The target is a fibronectin type-III domain-containing protein from Marinifilum.

Target sequence: MKNHWTIISKYMLLILMVCNFSSCDNDDTKELEVEIILNKVSYLEFYDSERYQFSWDVESEEHHDFKYSLLLGTTGDNLEVKAKNLEQKYYDVKELEVGTTYYWQVEVIHRGITKKSHISVYKVYDVNDNSLR

Starting antibody Fv, numbered sequentially along each chain: VH: EVQLVESGGGLVQPGGSLRLSCAASGFTFSSYVIHWVRQAPGKGLEWVARIIPSKGSTNYADSVKGRFTISADTSKNTAYLQMNSLRAEDTAVYYCARSDYDSLYGGLDYWGQGTLVTVSS VL: DIQMTQSPSSLSASVGDRVTITCRASQDINKYLAWYQQKPGKAPKLLIYSADTLESGVPSRFSGSGSGTDFTLTISSLQPEDFATYYCQQVNRKLWTFGQGTKVEIK

The predicted pose of the binder on its target:
């Protein structure tokens, strides 16, 4: 089968040809740059909801309606999709194992193109023993 | 519009009991959490207890745990605070207040006018 | 229990002054902090939640900042109706706790 690279290359060539043919020579090589900033994981106790909130910010020169995915794992090289198609820049995880170190990462998605953040680390402490901070 | 009306305050002897009521109106009771907050004369605010009326789930401050019971009657849009084994330090104005159940960041956005409880010989 | 400590306990100020009140949590509470205003004989009024989000109907001269353990309430230009006692409150842990209060008085 023609691989995905060949198909992608054809679309990129077509886009360039359409731009040149239609005289849209306004710096077609300019690309969206996105900076993904991972925030400190926050813990919340609210009656019957214990939550670990993973949140992030996105800086971009151009405004877009981004979608997000949260990836989470217990090793830095095997993160799994925990949540996808997020419209908000946060996701609440209800259950994490005390004493476990988690690795997490955010994917920003725009028009089928993704960009991954750096991987951040969160170790789950026993919040009932906060006197040992 | 939104109203929280406390009642049931009064004078009680140490070791006695008293039941406070918080009648709510003007909002969807099941969408909110009902709290009791007290203020001793000339002192600051102390959070006492809360209930999620739709679930019956409760939490208490350590200072009242085992002595006070918060409850709710969703058919009457009313929360209650049963106070047993009262002590002089329980003397305060008792406010009922609400927080939005769906807002994890929200504070107490509406308060009643309070009811005075005096525990004295 | 998370202890909330306000500074100062009281202050005197004139109309038009910039007023700053601080609140310190004994543990990290992220942004789960609210500010209240209370006038004598009245119930408290919510000013700010989530550390920096102004409640609807609160004048824009009020602002909040901070996260973690250190928080600030600022009144950019004090008005006659702002003489009151101010409280911070953490809502991060099950046992909600208030600061001891800061009384703002007329100089």
């Amino acid at each position: 089968m023609k691989n995905h690279w060949t198909i992608i290359s054809k679309y990129m060539l077509l886009i360039l040809m359409v731009c040149n043919f239609s005289s849209c020579d306004n710096d077609d090589t300019k690309e969206l740059e996105v900076e993904i900033i991972l925030n400190k994981v926050s813990y919340l106790e609210f009656y019957d909801s214990e939550r670990y909130q993973f949140s992030w910010d996105v800086e971009s020169e151009e405004h877009h309606d981004f979608k997000y995915s949260l990836l989470l794992g217990t090793t830095g090289d095997n993160l799994e999709v925990k949540a996808k198609n997020l419209e908000q820049k946060y996701y609440d995880v209800k259950e994490l194992e005390v004493g476990t170190t988690y690795y997490w990462q955010v994917e920003v998605i725009h028009r089928g193109i993704t960009k991954k953040s750096h991987i951040s680390v969160y170790k789950v402490y026993d919040v009932n023993d906060n006197s040992l901070r | 519009e939104v109203q929280l009306v406390e009642s049931g305050g009064g004078l009680v002897q140490p070791g006695g009991s008293l039941r406070l009521s918080c009648a709510a109106s003007g909002f969807t009771f099941s969408s909110y959490v009902i709290h009791w907050v007290r203020q001793a004369p000339g002192k600051g605010l102390e959070w006492v207890a809360r209930i999620i009326p739709s679930k019956g789930s409760t939490n208490y401050a350590d200072s009242v745990k085992g002595r006070f019971t918060i409850s709710a009657d969703t058919s009457k849009n009313t929360a209650y605070l049963q106070m047993n084994s009262l002590r002089a330090e329980d003397t305060a104005v008792y406010y009922c207040a609400r927080s939005d159940y769906d807002s994890l960041y929200g504070g107490l956005d509406y308060w009643g006018q309070g009811t005075l409880v005096t525990v004295s010989s | 229990d998370i202890q909330m400590t306000q500074s100062p306990s009281s202050l005197s100020a004139s109309v038009g002054d910039r007023v700053t009140i601080t609140c310190r949590a004994s543990q990290d509470i992220n942004k789960y902090l609210a500010w209240y205003q209370q006038k004598p004989g009245k119930a408290p009024k919510l000013l700010i939640y989530s550390a920096d989000t102004l409640e609807s109907g609160v004048p824009s001269r009020f602002s909040g900042s901070g996260s973690g353990t250190d928080f600030t309430l600022t009144i950019s230009s004090l008005q006659p109706e702002d003489f009151a006692t101010y409280y911070c409150q953490q809502v991060n842990r099950k046992l909600w706790t208030f600061g001891q209060g800061t009384k703002v008085e007329i100089k």

Every structure here is a computed model, and every binding outcome is a prediction drawn from such models.

## Candidate 1

Does isoleucine in place of VH Ser99 make a better binder? No, a worse one, by prediction. This CDR-H3 serine has no steady target contact, and with isoleucine the complex cannot be modeled confidently. No lost contact explains why.

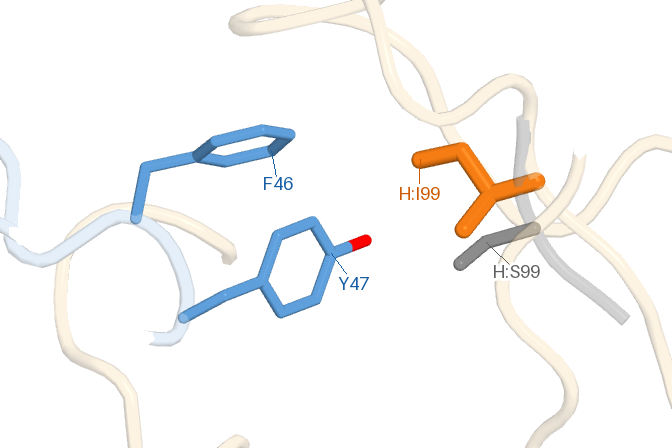
Isoleucine replaces VH Ser99 near target Phe46 and Tyr47, with the old side chain gray, the new orange and the target blue. Each close-up shows one of several predicted models, with close polar atoms joined by dashes; the discussion ignores those that don't recur across predictions.

## Candidate 2

Do phenylalanine in place of VH Gly106 and valine in place of VL Asn92 strengthen, weaken or preserve binding? They weaken it, by this estimate, and leave the pose uncertain. VH Gly106 has no steady contact, but VL Asn92 hydrogen-bonds to the backbone of target Tyr43 and pairs backbones with target Glu45. Valine's side chain cannot hydrogen-bond, though either substitution could be responsible.

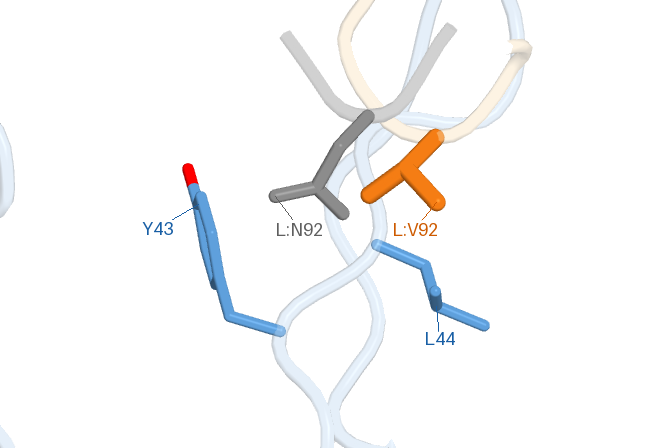
Valine replaces VL Asn92 beside target Tyr43 and Leu44.

## Candidate 3

Is the interaction likely to be reinforced by aspartate in place of VH Tyr101 and glutamate in place of VL Arg93? No, likely undermined, with no reliable pose. The tyrosine grazes target Phe46 and Asp48, and the arginine rests against target Glu45. Both substitutions bring negative charge toward acidic residues, so repulsion is plausible.

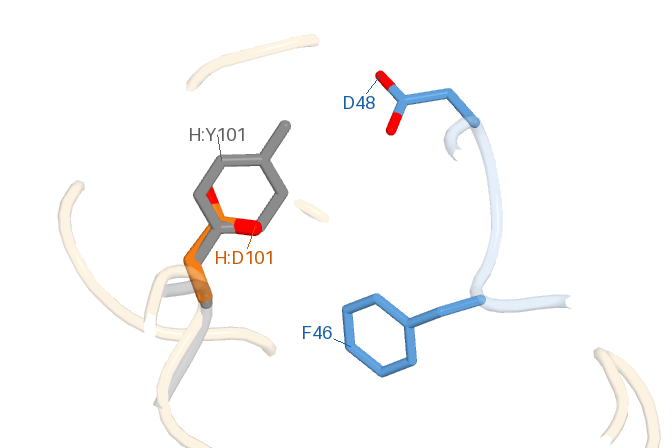
Aspartate replaces VH Tyr101 near target Phe46 and Asp48, overlaid on the parent's pose.

## Candidate 4

Is predicted binding lower or higher with threonine in place of VL Gln27? Neither; essentially the same. A glancing contact with target Arg133 disappears, as does the hydrogen bond from VL Tyr32 to target Ser42, at little apparent cost. The starting design remains the parent sequence.

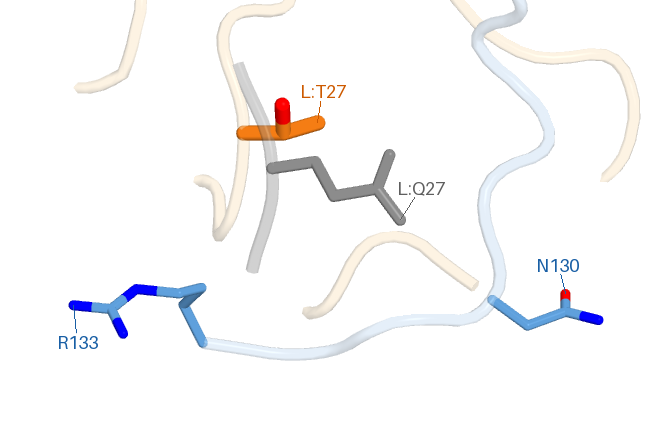
Threonine replaces VL Gln27 near target Asn130 and Arg133.

## Candidate 5

Should we keep or cut lysine in place of VH Leu104 together with histidine in place of VL Tyr32? Keep; predicted binding improves, and this becomes the parent sequence.

The lysine gives up leucine's packing on target Leu44 and Phe46. The histidine still lies against target Leu44, now joined by VH Tyr105, but lacks tyrosine's hydrogen bond to target Ser42. These contacts do not readily explain the gain.

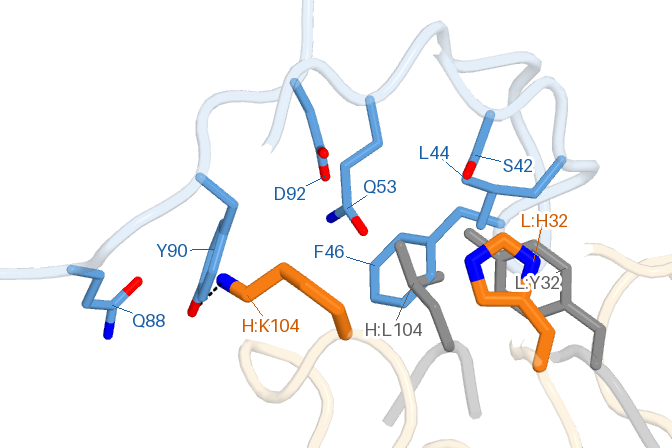
Histidine replaces VL Tyr32 and lysine replaces VH Leu104 around target Ser42, Leu44 and Phe46.

## Candidate 6

Do threonine in place of VH Ser103 and tyrosine in place of VL Lys31 make a better binder? Yes, a far better one in the model, and both enter the parent sequence.

Where serine only brushes target Phe46, threonine packs against target Leu44, Phe46 and Asp92 and hydrogen-bonds to Gln53 and Asp92. The tyrosine, replacing a lysine with no steady partner, hydrogen-bonds to target Gln53 and Ser55. Both hydroxyls thus find partners on the target's strands.

Elsewhere, VH Asp102 gains a hydrogen bond to target Tyr90, and target Asp48 trades its salt bridge with VH Lys55 for a hydrogen bond with VH Asn59.

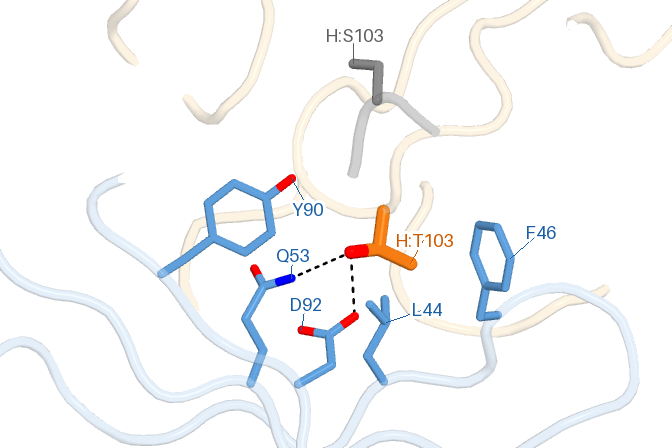
Threonine replaces VH Ser103 near target Phe46, Gln53 and Asp92, with the old binder overlaid on the new pose.

## Candidate 7

What is your estimate for aspartate in place of VH Lys55 and lysine in place of VH Gly107? Predicted binding strengthens, and both join the parent sequence. Neither position steadily touches the target before or after, so the effect may be indirect: VH Lys104 now packs against target Gln53 and Ser55, and VL Asn92 against target Leu44.

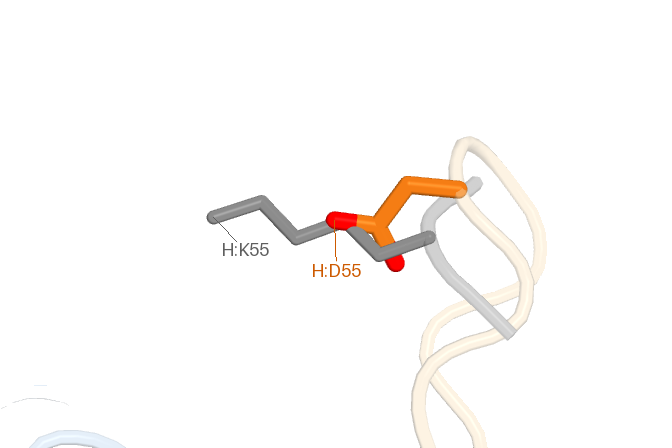
Aspartate replaces VH Lys55, with no target residue close enough to draw.

## Candidate 8

Is threonine in place of VL Asn30 likely to reinforce the interaction? No, it likely leaves it as is, and the parent sequence stays. Threonine drops the hydrogen bond to the backbone of target Lys40, but still packs on Lys40 and Ser42 and hydrogen-bonds to the latter. Either small polar residue seems adequate.

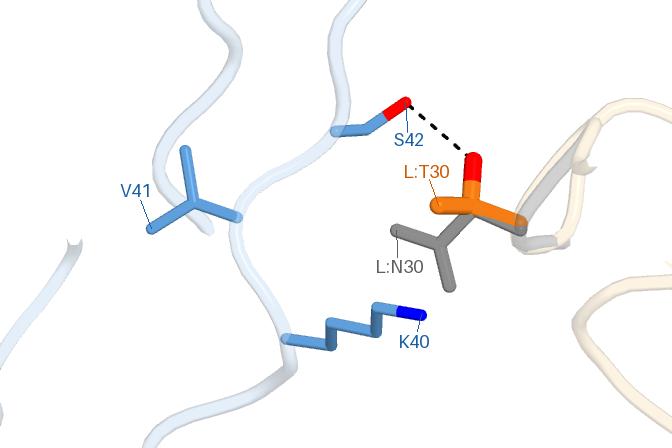
Threonine replaces VL Asn30 beside target Lys40, Val41 and Ser42.

## Candidate 9

Is binding lower or higher with glutamate in place of VL Gln27 and serine in place of VL Tyr31? Far lower, by prediction, with no dependable pose. The glutamine has no steady contact, so suspicion falls on the tyrosine. Serine keeps a hydroxyl but is probably too short to reach target Gln53 and Ser55.

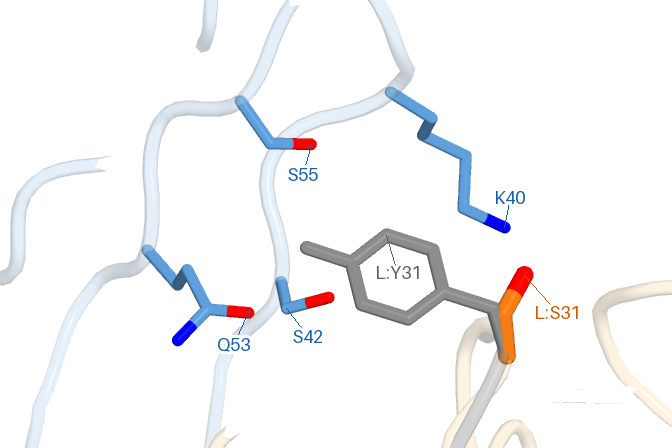
Serine replaces VL Tyr31 near target Gln53 and Ser55, overlaid on the parent's pose.

## Candidate 10

What is your call on serine in place of VH Asn59 with leucine in place of VL His32? Cut; predicted binding worsens sharply, and the pose becomes uncertain. The asparagine hydrogen-bonds to target Asp48, while the histidine now hydrogen-bonds to target Ser42 and packs on Ser42 and Leu44. Serine is shorter and leucine nonpolar, so either could break a link.

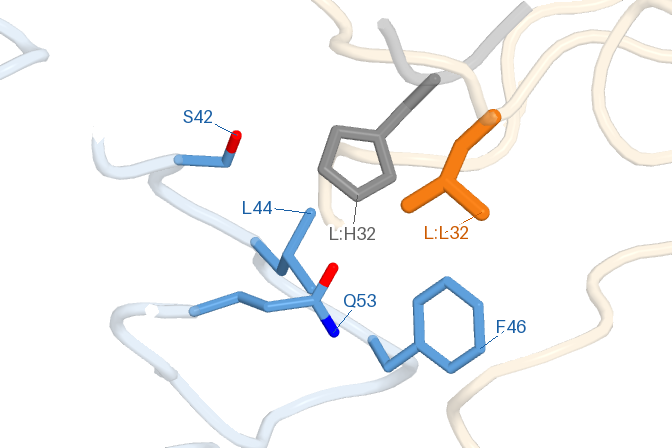
Leucine replaces VL His32 near target Ser42 and Leu44.

## Candidate 11

Does methionine in place of VH Thr103 make a better binder? No, a far worse one in the model. It keeps the packing on target Leu44 and Phe46 and adds Tyr47, but forfeits the hydrogen bonds to Gln53 and Asp92. Extra hydrophobic contact apparently cannot replace the hydroxyl.

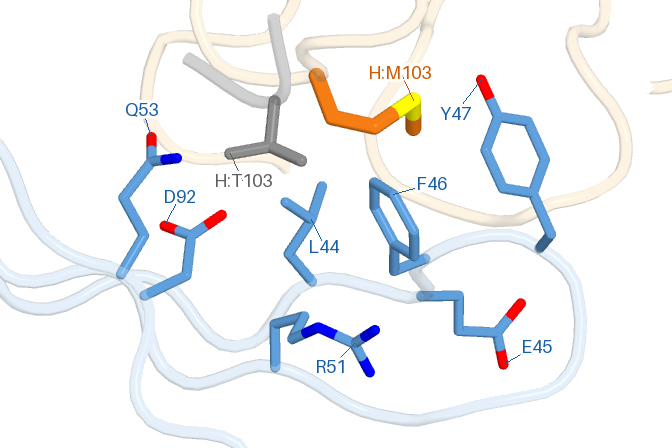
Methionine replaces VH Thr103 among target Leu44, Phe46, Tyr47, Gln53 and Asp92.

## Candidate 12

Would you expect isoleucine in place of VL Tyr31 and leucine in place of VL Lys94 to strengthen, weaken or preserve binding? They weaken it greatly, by this estimate, leaving no trustworthy pose. Isoleucine cannot supply tyrosine's hydrogen bonds to target Gln53 and Ser55, nor leucine the lysine's salt bridge with target Asp48. Either loss could matter.

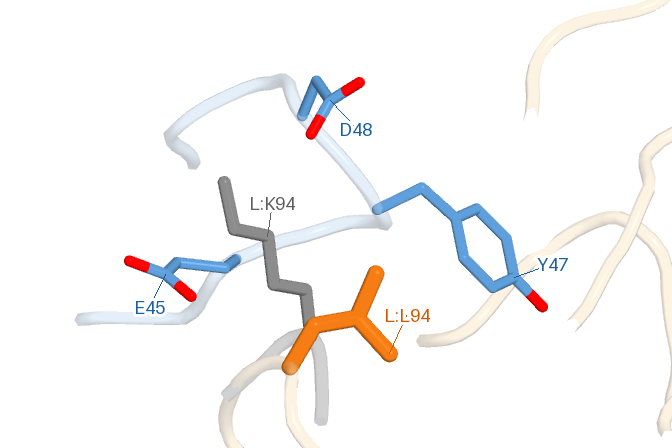
Leucine replaces VL Lys94 near target Glu45, Tyr47 and Asp48, overlaid on the parent's pose.

## Candidate 13

Is the interaction likely to be reinforced by serine in place of VH Thr103? Yes, likely reinforced, and this reversion becomes the parent sequence. Serine gives up target Leu44 but retains the Phe46 packing and the hydrogen bonds to Gln53 and Asp92. Target Asp48 switches its salt bridge from VL Lys94 to VH Arg50.

Threonine's methyl group seems dispensable, which suggests that candidate 6 owed much of its gain to VL Tyr31.

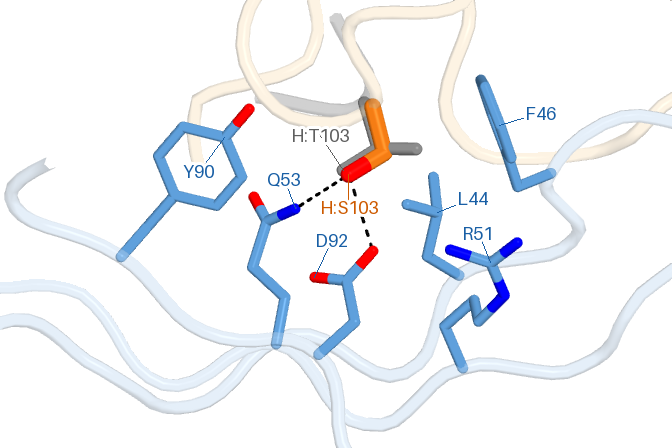
Serine replaces VH Thr103 near target Leu44, Phe46, Gln53 and Asp92.

## Candidate 14

Is predicted binding lower or higher with threonine in place of VH Ser103 and arginine in place of VH Lys104? Far lower. Arginine gains a salt bridge with target Asp92 and loses contact with Ser55, while position 103 loses both hydrogen bonds. VH Ser99 and Asp100 also lose theirs to target Tyr47.

Threonine makes its bonds when lysine is its neighbor, so arginine may be competing for target Asp92 and displacing the loop.

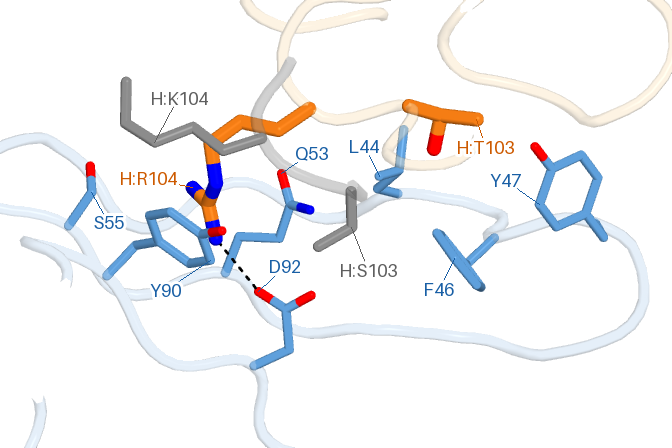
Threonine replaces VH Ser103 and arginine replaces VH Lys104 near target Phe46, Gln53, Tyr90 and Asp92.

## What the target wants

Candidate 13 is best overall, with a confidently modeled interface and far better predicted binding than the start. It carries the new residues VH Asp55, Lys104 and Lys107 and VL Tyr31 and His32.

Final sequence: VH: EVQLVESGGGLVQPGGSLRLSCAASGFTFSSYVIHWVRQAPGKGLEWVARIIPSDGSTNYADSVKGRFTISADTSKNTAYLQMNSLRAEDTAVYYCARSDYDSKYGKLDYWGQGTLVTVSS VL: DIQMTQSPSSLSASVGDRVTITCRASQDINYHLAWYQQKPGKAPKLLIYSADTLESGVPSRFSGSGSGTDFTLTISSLQPEDFATYYCQQVNRKLWTFGQGTKVEIK

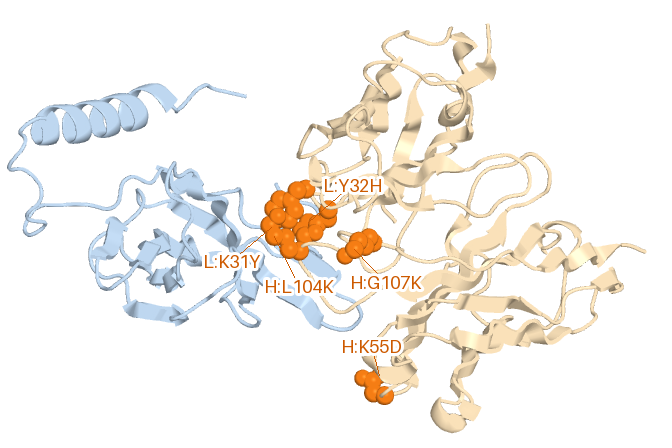
The final complex shows the target in pale blue, the binder in pale orange and side chains changed from the start as orange spheres.

The predictions favor a small hydroxyl side chain at VH 103 for target Gln53 and Asp92, lysine beside it at VH 104, and tyrosine at VL 31 to reach target Gln53 and Ser55. They favor polar residues at VL 30 and 32 facing target Ser42, with VL Asn92 and Lys94 hydrogen-bonding along target Tyr43 to Glu45. VH Tyr101 and VL Trp96 supply aromatic packing on target Phe46 and Tyr47, while VH Arg50 and VL Asp28 complement the charges of target Asp48 and Lys40.

They disfavor isoleucine at VH 99 and methionine at VH 103. On the less certain evidence of paired substitutions, they also disfavor arginine at VH 104, acids near target Glu45 and Asp48, and trading hydrogen-bonding side chains for hydrophobic ones.